User: The target is a DNA-packaging protein from Lactobacillus.

Target sequence: MSIKSLLTTVEPEDLQDVKNFCKVDGDLEDQEITGMMLSARRDIIGQVGDRIDDFFDDNWNFKYAVWLKTYHSYNNRDTSSNAMTFEIQDTYNSTINAMKDDYRYRVWLEDKENDHDDGERNEN

Starting nanobody, numbered sequentially along its chain: QLQLVESGGGLVQAGGSLRLSCTASGSTFIMGWFRQGPGKEREFVAVILVEHGVTYYVDSVKGRFTISRDNAKNTLYLQMNSLKSEDTAVYYCAATRTMGAFFEYWGKGTRVTVSS

Here is the predicted structure of the unmutated complex.
């Protein structure tokens, strides 16, 4: 799935996973939960990076970060506070940091493969 | 200190089945399976959220692998059907103890070899 698709479309399976995580029955809130999921994806991808179009495919840390952010948004939809609970914020940050580390490594690998013939890999 | 002990690995022919087990010495929040094939990085296979029963799988194993848990025995299972040579790896059980934790606890792994 492309990053463009991730930022515009929530597949039915993904929506159902989040609803299960949040303990939501029925479909009356599907549009609102979809909006929360898209907002979470935008925040996570914006923090991690978007150079690798398939980076978030089959990515547990991405799935879990979206679940945590959506869980927070859903349970706090009636408040003005955007602050996560301390426990959820720590987990959210940890999953994002793991993705940032993996992302930087994959960018490094792609840059390394492109730069062997140039003789220099340390360019500003 | 949470301990995870895997079992059930072995040699199997392509198309065959195996069931892996992982027993945890204490309470867990998320449990999962990861695997590392020869010359490859460790990759995600499947997870289960203990309280909720929600599961998530990597696409390459959907429909072939089933993660499940026996809560009374603190035991995680991975039923692997229709095995392919690409499934050859050391399989690791992993767990968190709280919602806030990254996968901090790992078993020693159990080897699965799928012969063609």
């Amino acid at each position: 799935m492309s990053i463009k698709s991730l930022l515009t479309t929530v597949e039915p399976e993904d929506l159902q996973d989040v609803k299960n995580f949040c303990k939501v029955d029925g479909d009356l809130e599907d549009q609102e939960i979809t909006g929360m999921m898209l907002s979470a994806r935008r925040d996570i991808i914006g923090q991690v990076g978007d150079r690798i179009d398939d980076f978030f495919d089959d990515n547990w840390n991405f799935k879990y970060a979206v679940w945590l952010k959506t869980y927070h948004s859903y349970n706090n939809r009636d408040t003005s506070s955007n602050a996560m609970t301390f426990e959820i914020q720590d987990t959210y940050n940890s999953t994002i940091n793991a993705m940032k580390d993996d992302y930087r490594y994959r960018v490094w690998l792609e840059d390394k493969e492109n730069d062997h013939d140039d003789g220099e890999r340390n360019e500003n | 200190q949470l301990q995870l002990v895997e079992s059930g690995g072995g040699l199997v022919q392509a198309g065959g089945s195996l069931r892996l087990s992982c027993t945890a010495s204490g309470s867990t929040f998320i449990m999962g399976w990861f695997r590392q094939g020869p010359g490859k990085e460790r990759e995600f296979v499947a997870v289960i959220l203990v309280e909720h029963g929600v599961t998530y799988y990597v696409d390459s194993v959907k429909g072939r692998f089933t993660i499940s848990r026996d809560n009374a025995k603190n035991t995680l299972y991975l039923q692997m059907n229709s095995l392919k040579s690409e499934d050859t790896a050391v399989y690791y059980c992993a767990a968190t103890r709280t919602m806030g934790a990254f996968f901090e606890y790992w078993g020693k792994g159990t080897r699965v070899t799928v012969s063609s």

Reply: Every structure and binding outcome here comes from a computed prediction of the interface, not from measurement.

User: Is binding worse or better with the binder's methionine 99 changed to arginine?

Reply: Worse, by prediction. Met99 lies against the target's Leu68, Glu87 and Ile88, and its backbone hydrogen-bonds to Tyr64 and Thr91. Arginine yields no reliable pose, perhaps because its charge suits this partly greasy patch poorly. The starting design remains the template.

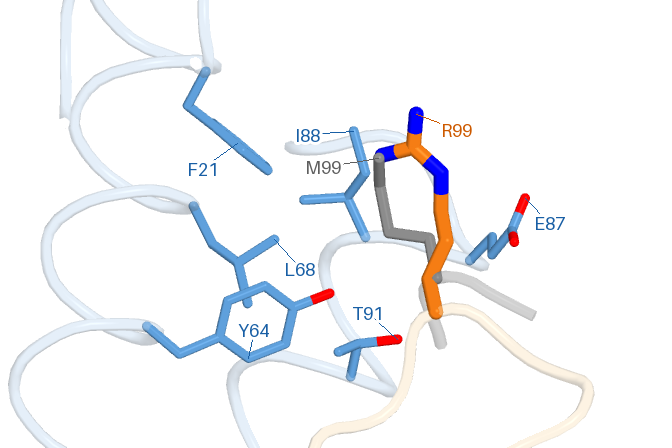
Methionine 99 to arginine, with the old side chain gray, the new one orange, and target residues including Leu68 and Ile88 blue. These views use one predicted model apiece and draw its polar contacts as dashes; the discussion ignores those that don't recur across predictions.

User: Would methionine 99 to asparagine be worth keeping?

Reply: No, predicted binding declines, and the binder cannot be placed with confidence. A short polar amide probably cannot replace methionine's long nonpolar reach.

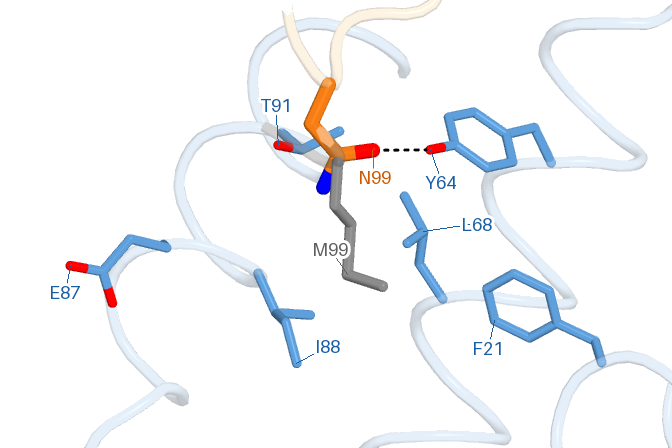
Methionine 99 to asparagine, near target Leu68, Glu87 and Ile88.

User: Give a verdict on valine 47 to threonine with tyrosine 56 to phenylalanine: tighter, looser or the same?

Reply: About the same, as modelled. Threonine, similar to valine in shape, still meets target Trp60. Phe56 keeps the ring's contacts with target Trp60 and Lys63 and adds Asn59, suggesting the hydroxyl is dispensable here. Neither substitution is kept.

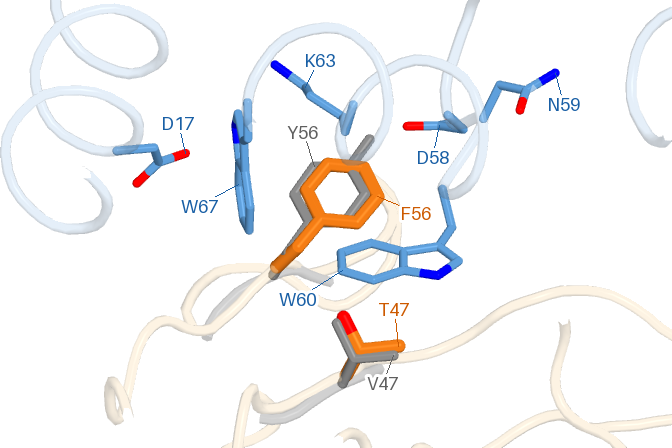
Valine 47 to threonine and tyrosine 56 to phenylalanine, with target Asn59, Trp60 and Lys63.

User: What happens when the binder carries valine 47 to tryptophan?

Reply: Predicted binding deteriorates. Valine rests against target Trp60, whereas this candidate has no dependable pose. The double ring may be too large for the space.

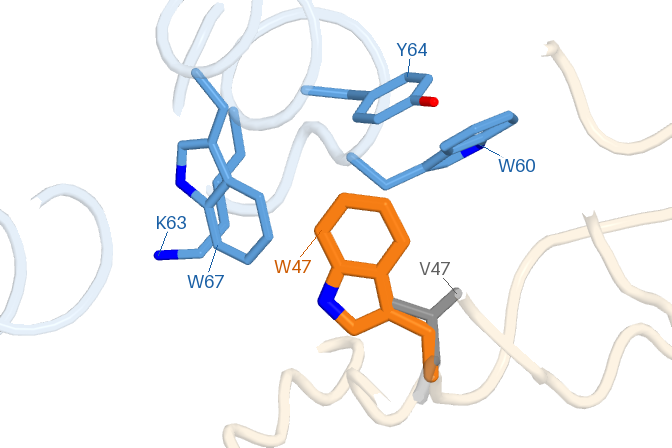
Valine 47 to tryptophan, beside target Trp60 and Trp67.

User: Is binding worse or better with isoleucine 30 to arginine plus phenylalanine 102 to aspartate?

Reply: It is expected to be worse. Ile30 contacts target Trp60 and Tyr64, and Phe102 covers target Ala98. With both charged, the binder's placement becomes uncertain. Lost hydrophobic packing is plausible, but neither substitution can be blamed alone.

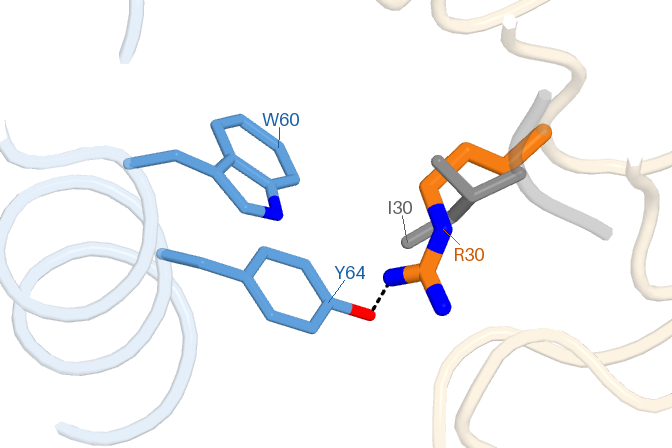
Isoleucine 30 to arginine, with target Trp60 and Tyr64.

User: If valine 47 to phenylalanine were adopted, would it be worth keeping?

Reply: No, computed binding declines. Valine's fit against target Trp60 gives way to an unreliable pose, again suggesting too little room for an aromatic ring.

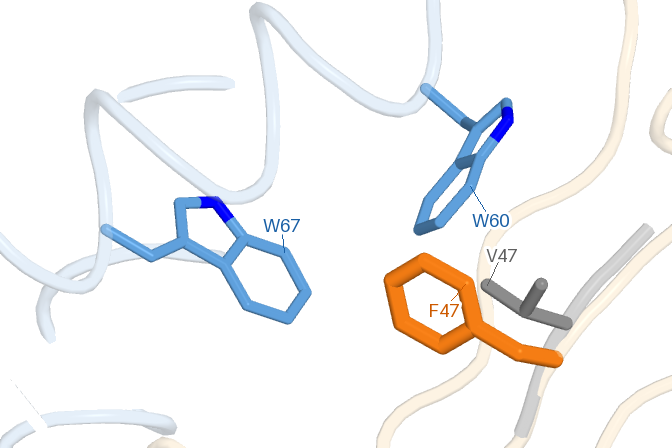
Valine 47 to phenylalanine, beside target Trp60 and Trp67.

User: Tighter, looser or the same with alanine 101 to proline?

Reply: Tighter, in the prediction. Alanine only grazes target Thr91, while proline nestles against Trp60, Tyr64 and Thr95. Its compact ring probably fills a hollow and may stiffen the binder's loop. This candidate becomes the template.

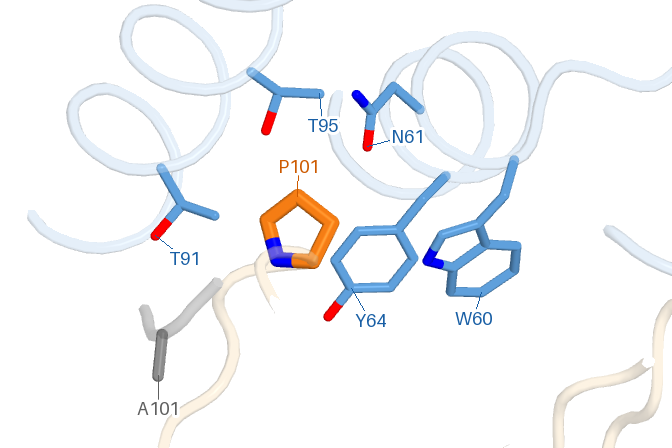
Alanine 101 to proline, with the old binder laid onto the new pose near target Trp60, Tyr64 and Thr95.

User: What happens with proline 101 to histidine?

Reply: Predicted binding deteriorates sharply. No trustworthy pose replaces proline's fit against target Trp60, Tyr64 and Thr95. Histidine is larger, more polar and less constraining, and any of these could matter.

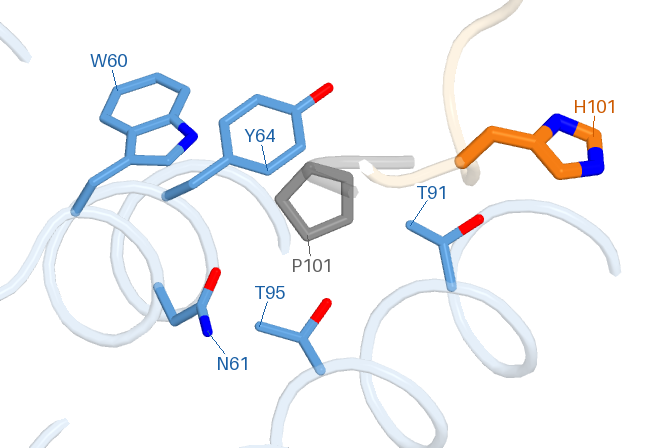
Proline 101 to histidine, laid onto the earlier design's pose near target Trp60, Tyr64 and Thr95.

User: Is binding worse or better with phenylalanine 103 to methionine?

Reply: Neither; the prediction is about level. Both side chains merely brush target Trp60, so little seems at stake in this exchange. The template keeps Phe103.

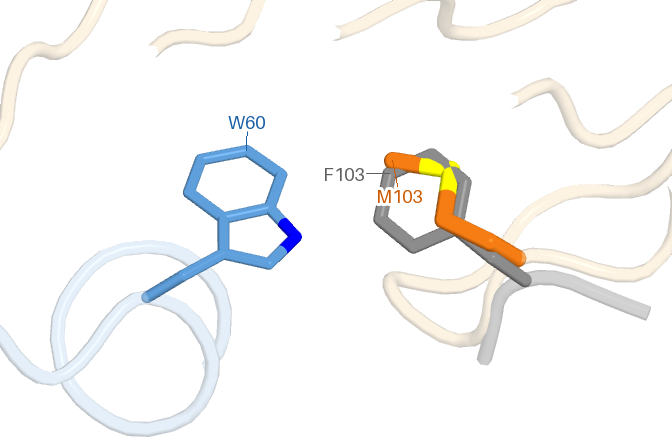
Phenylalanine 103 to methionine, beside target Trp60.

User: Would valine 54 to isoleucine with proline 101 to phenylalanine be worth adopting?

Reply: No, modelled binding declines. Ile54 retains valine's contacts with target Asn20, Phe21 and Trp67. Phe101 keeps target Thr95 but trades Trp60 and Tyr64 for Asn61, Ser94 and Ala98. Binder His52 gains target Lys23, yet binder Ile30 and Leu49 lose Trp60, and Met99 loses target Glu87. The bulky ring may disturb the fit, though its effect is not isolated.

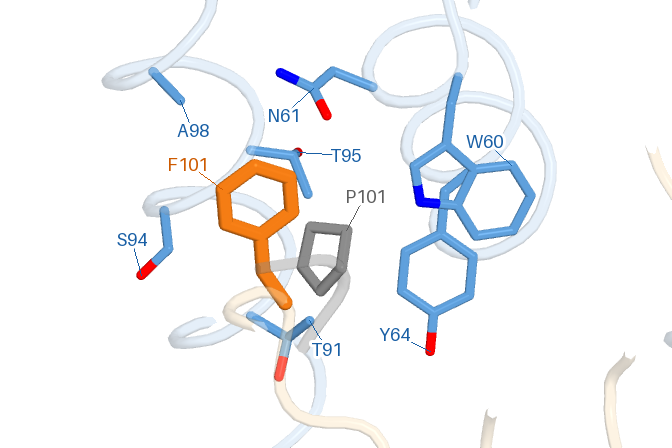
Proline 101 to phenylalanine, with target Trp60, Asn61, Ser94 and Thr95.

User: What is the verdict on glycine 100 to serine: tighter, looser or the same?

Reply: Tighter, as computed. Glycine skims target Tyr64 and Thr91, and serine skims only Thr91, so the contacts do not explain the gain. Reduced loop flexibility is one possibility. Ser100 joins the template.

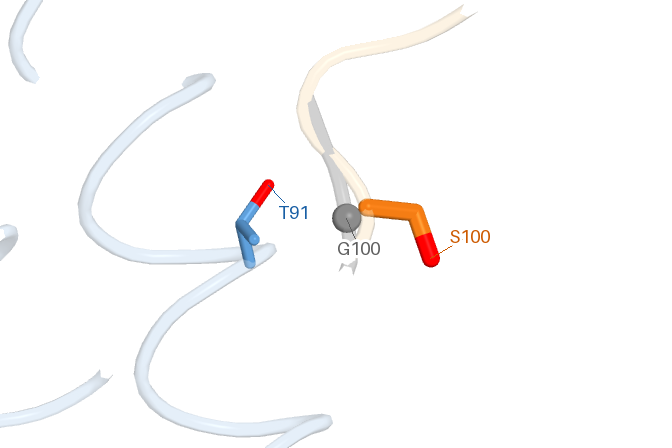
Glycine 100 to serine, beside target Thr91.

User: What happens with valine 47 to isoleucine and leucine 49 to valine together?

Reply: Predicted binding improves. Ile47 maintains the contact with target Trp60, while the shorter Val49 barely reaches Phe21, Trp60 and Trp67, where leucine sat closely. Elsewhere, binder His52 gains a hydrogen bond to target Phe21's backbone, Val54 reaches target Asp17, and Phe44 shifts from target Trp60 to Asp58. Growing one side chain while trimming another may let the surfaces settle together. Both enter the template and share the credit.

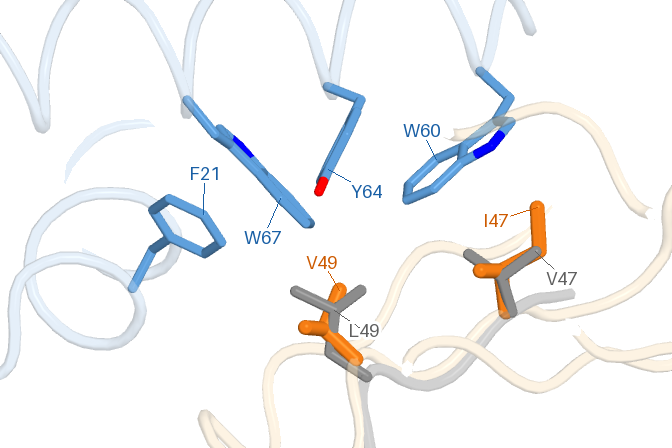
Valine 47 to isoleucine and leucine 49 to valine, with target Phe21, Trp60, Tyr64 and Trp67.

User: Is binding worse or better with isoleucine 47 to valine plus phenylalanine 102 to tyrosine?

Reply: Far worse, by prediction. Val47 still meets target Trp60, but Tyr102 makes no lasting contact where phenylalanine covered target Ser94 and Ala98. Binder Pro101 loses its packing and backbone hydrogen bond with Trp60, and Phe44 returns from target Asp58 to Trp60. The added hydroxyl may fit poorly, or Val49 may need the larger Ile47; this candidate cannot separate the two.

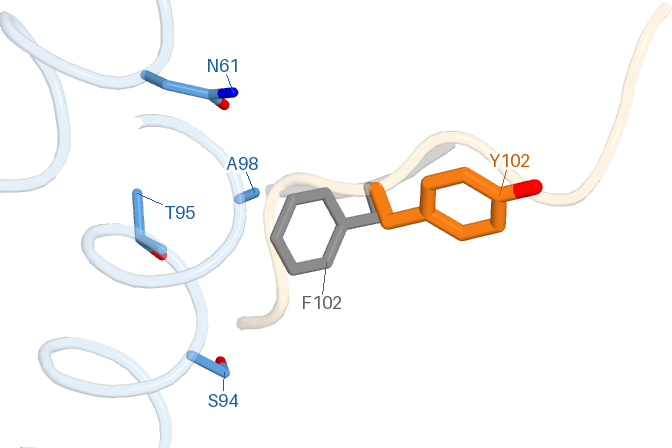
Phenylalanine 102 to tyrosine, near target Ser94 and Ala98.

User: Would methionine 99 to histidine be worth keeping?

Reply: No, predicted binding falls steeply. Methionine's packing against target Glu87 and Ile88 and its backbone bond to Tyr64 disappear. In a different pose, His99 touches target Lys23 and hydrogen-bonds to Asn20's backbone. Methionine's flexible, nonpolar chain seems to help anchor the loop.

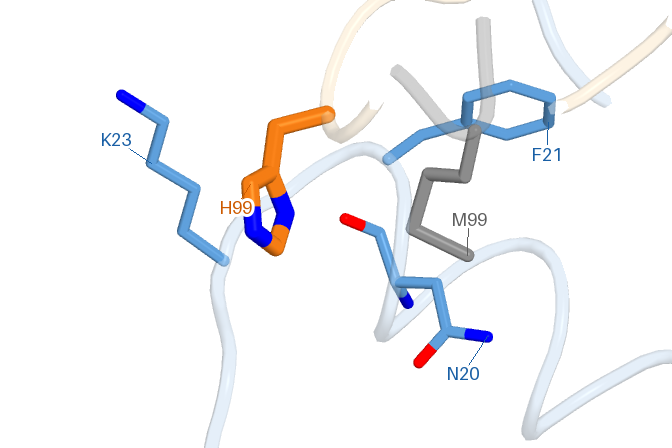
Methionine 99 to histidine, with the old binder laid onto the new pose near target Asn20, Phe21 and Lys23.

User: Give a verdict on valine 54 to arginine: tighter, looser or the same?

Reply: Much looser, as modelled. Valine sits against target Asp17, Asn20, Phe21 and Trp67. With arginine the binder is repositioned, forming salt bridges to target Glu13, Asp14 and Asp17 while approaching the like-charged Lys63. Those bridges apparently cannot repay the lost packing.

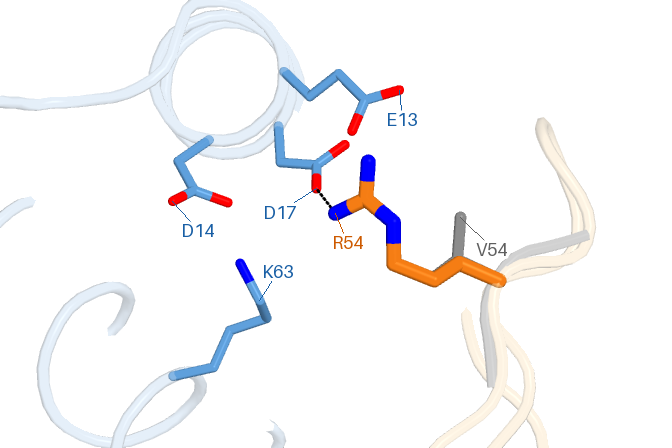
Valine 54 to arginine, with the old binder laid onto the new pose near target Glu13, Asp14, Asp17 and Lys63.

User: What happens when the binder carries phenylalanine 103 to valine?

Reply: Binding is expected to deteriorate. In this template Phe103 leans on target Trp60, and valine appears too short to hold any contact. Binder Ile30 also loses Trp60, Pro101 loses its backbone bond to it, and Phe44 leaves target Asp58. Phe103 stays.

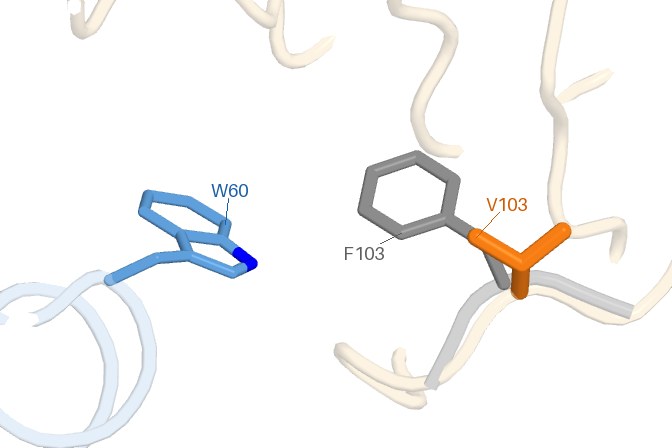
Phenylalanine 103 to valine, beside target Trp60.

User: Which design ranks best overall, and what does this target want from a binder?

Reply: The best combines valine 47 to isoleucine, leucine 49 to valine, glycine 100 to serine and alanine 101 to proline. Its interface is confidently modelled, and its predicted binding is far better than the starting design's.

Its sequence: QLQLVESGGGLVQAGGSLRLSCTASGSTFIMGWFRQGPGKEREFVAIIVVEHGVTYYVDSVKGRFTISRDNAKNTLYLQMNSLKSEDTAVYYCAATRTMSPFFEYWGKGTRVTVSS

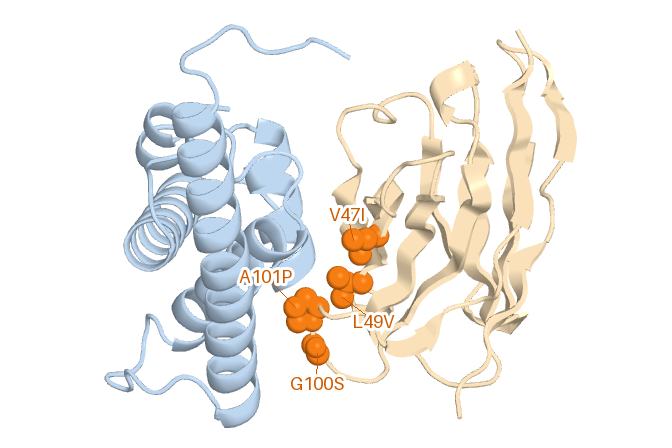
The whole final complex, with the target pale blue, the binder pale orange, and side chains that differ from the start as orange spheres.

The predictions favor closely fitted, largely nonpolar side chains around target Trp60, supplied by binder Ile30, Ile47, Tyr56, Pro101 and Phe103, with Ile30 and Pro101 also meeting target Tyr64. Position 47 does best as a branched isoleucine paired with a small Val49, position 56 accepts either ring tried, and 101 prefers compact proline, with serine before it. Around this center, the predictions favor Val54 against target Phe21 and Trp67, Met99 reaching target Glu87 and Ile88, and Phe102 over target Ser94 and Ala98. Polar contacts include binder His52's hydrogen bond to the target backbone and Lys62's salt bridge to target Glu13, though neither position is varied.

The predictions disfavor aromatic bulk at binder positions 47 and 101, polar or charged replacements at 99, arginine at 54 and a short side chain at 103. Charges at 30 and 102, and tyrosine at 102, also look best avoided, although that evidence comes only from paired substitutions.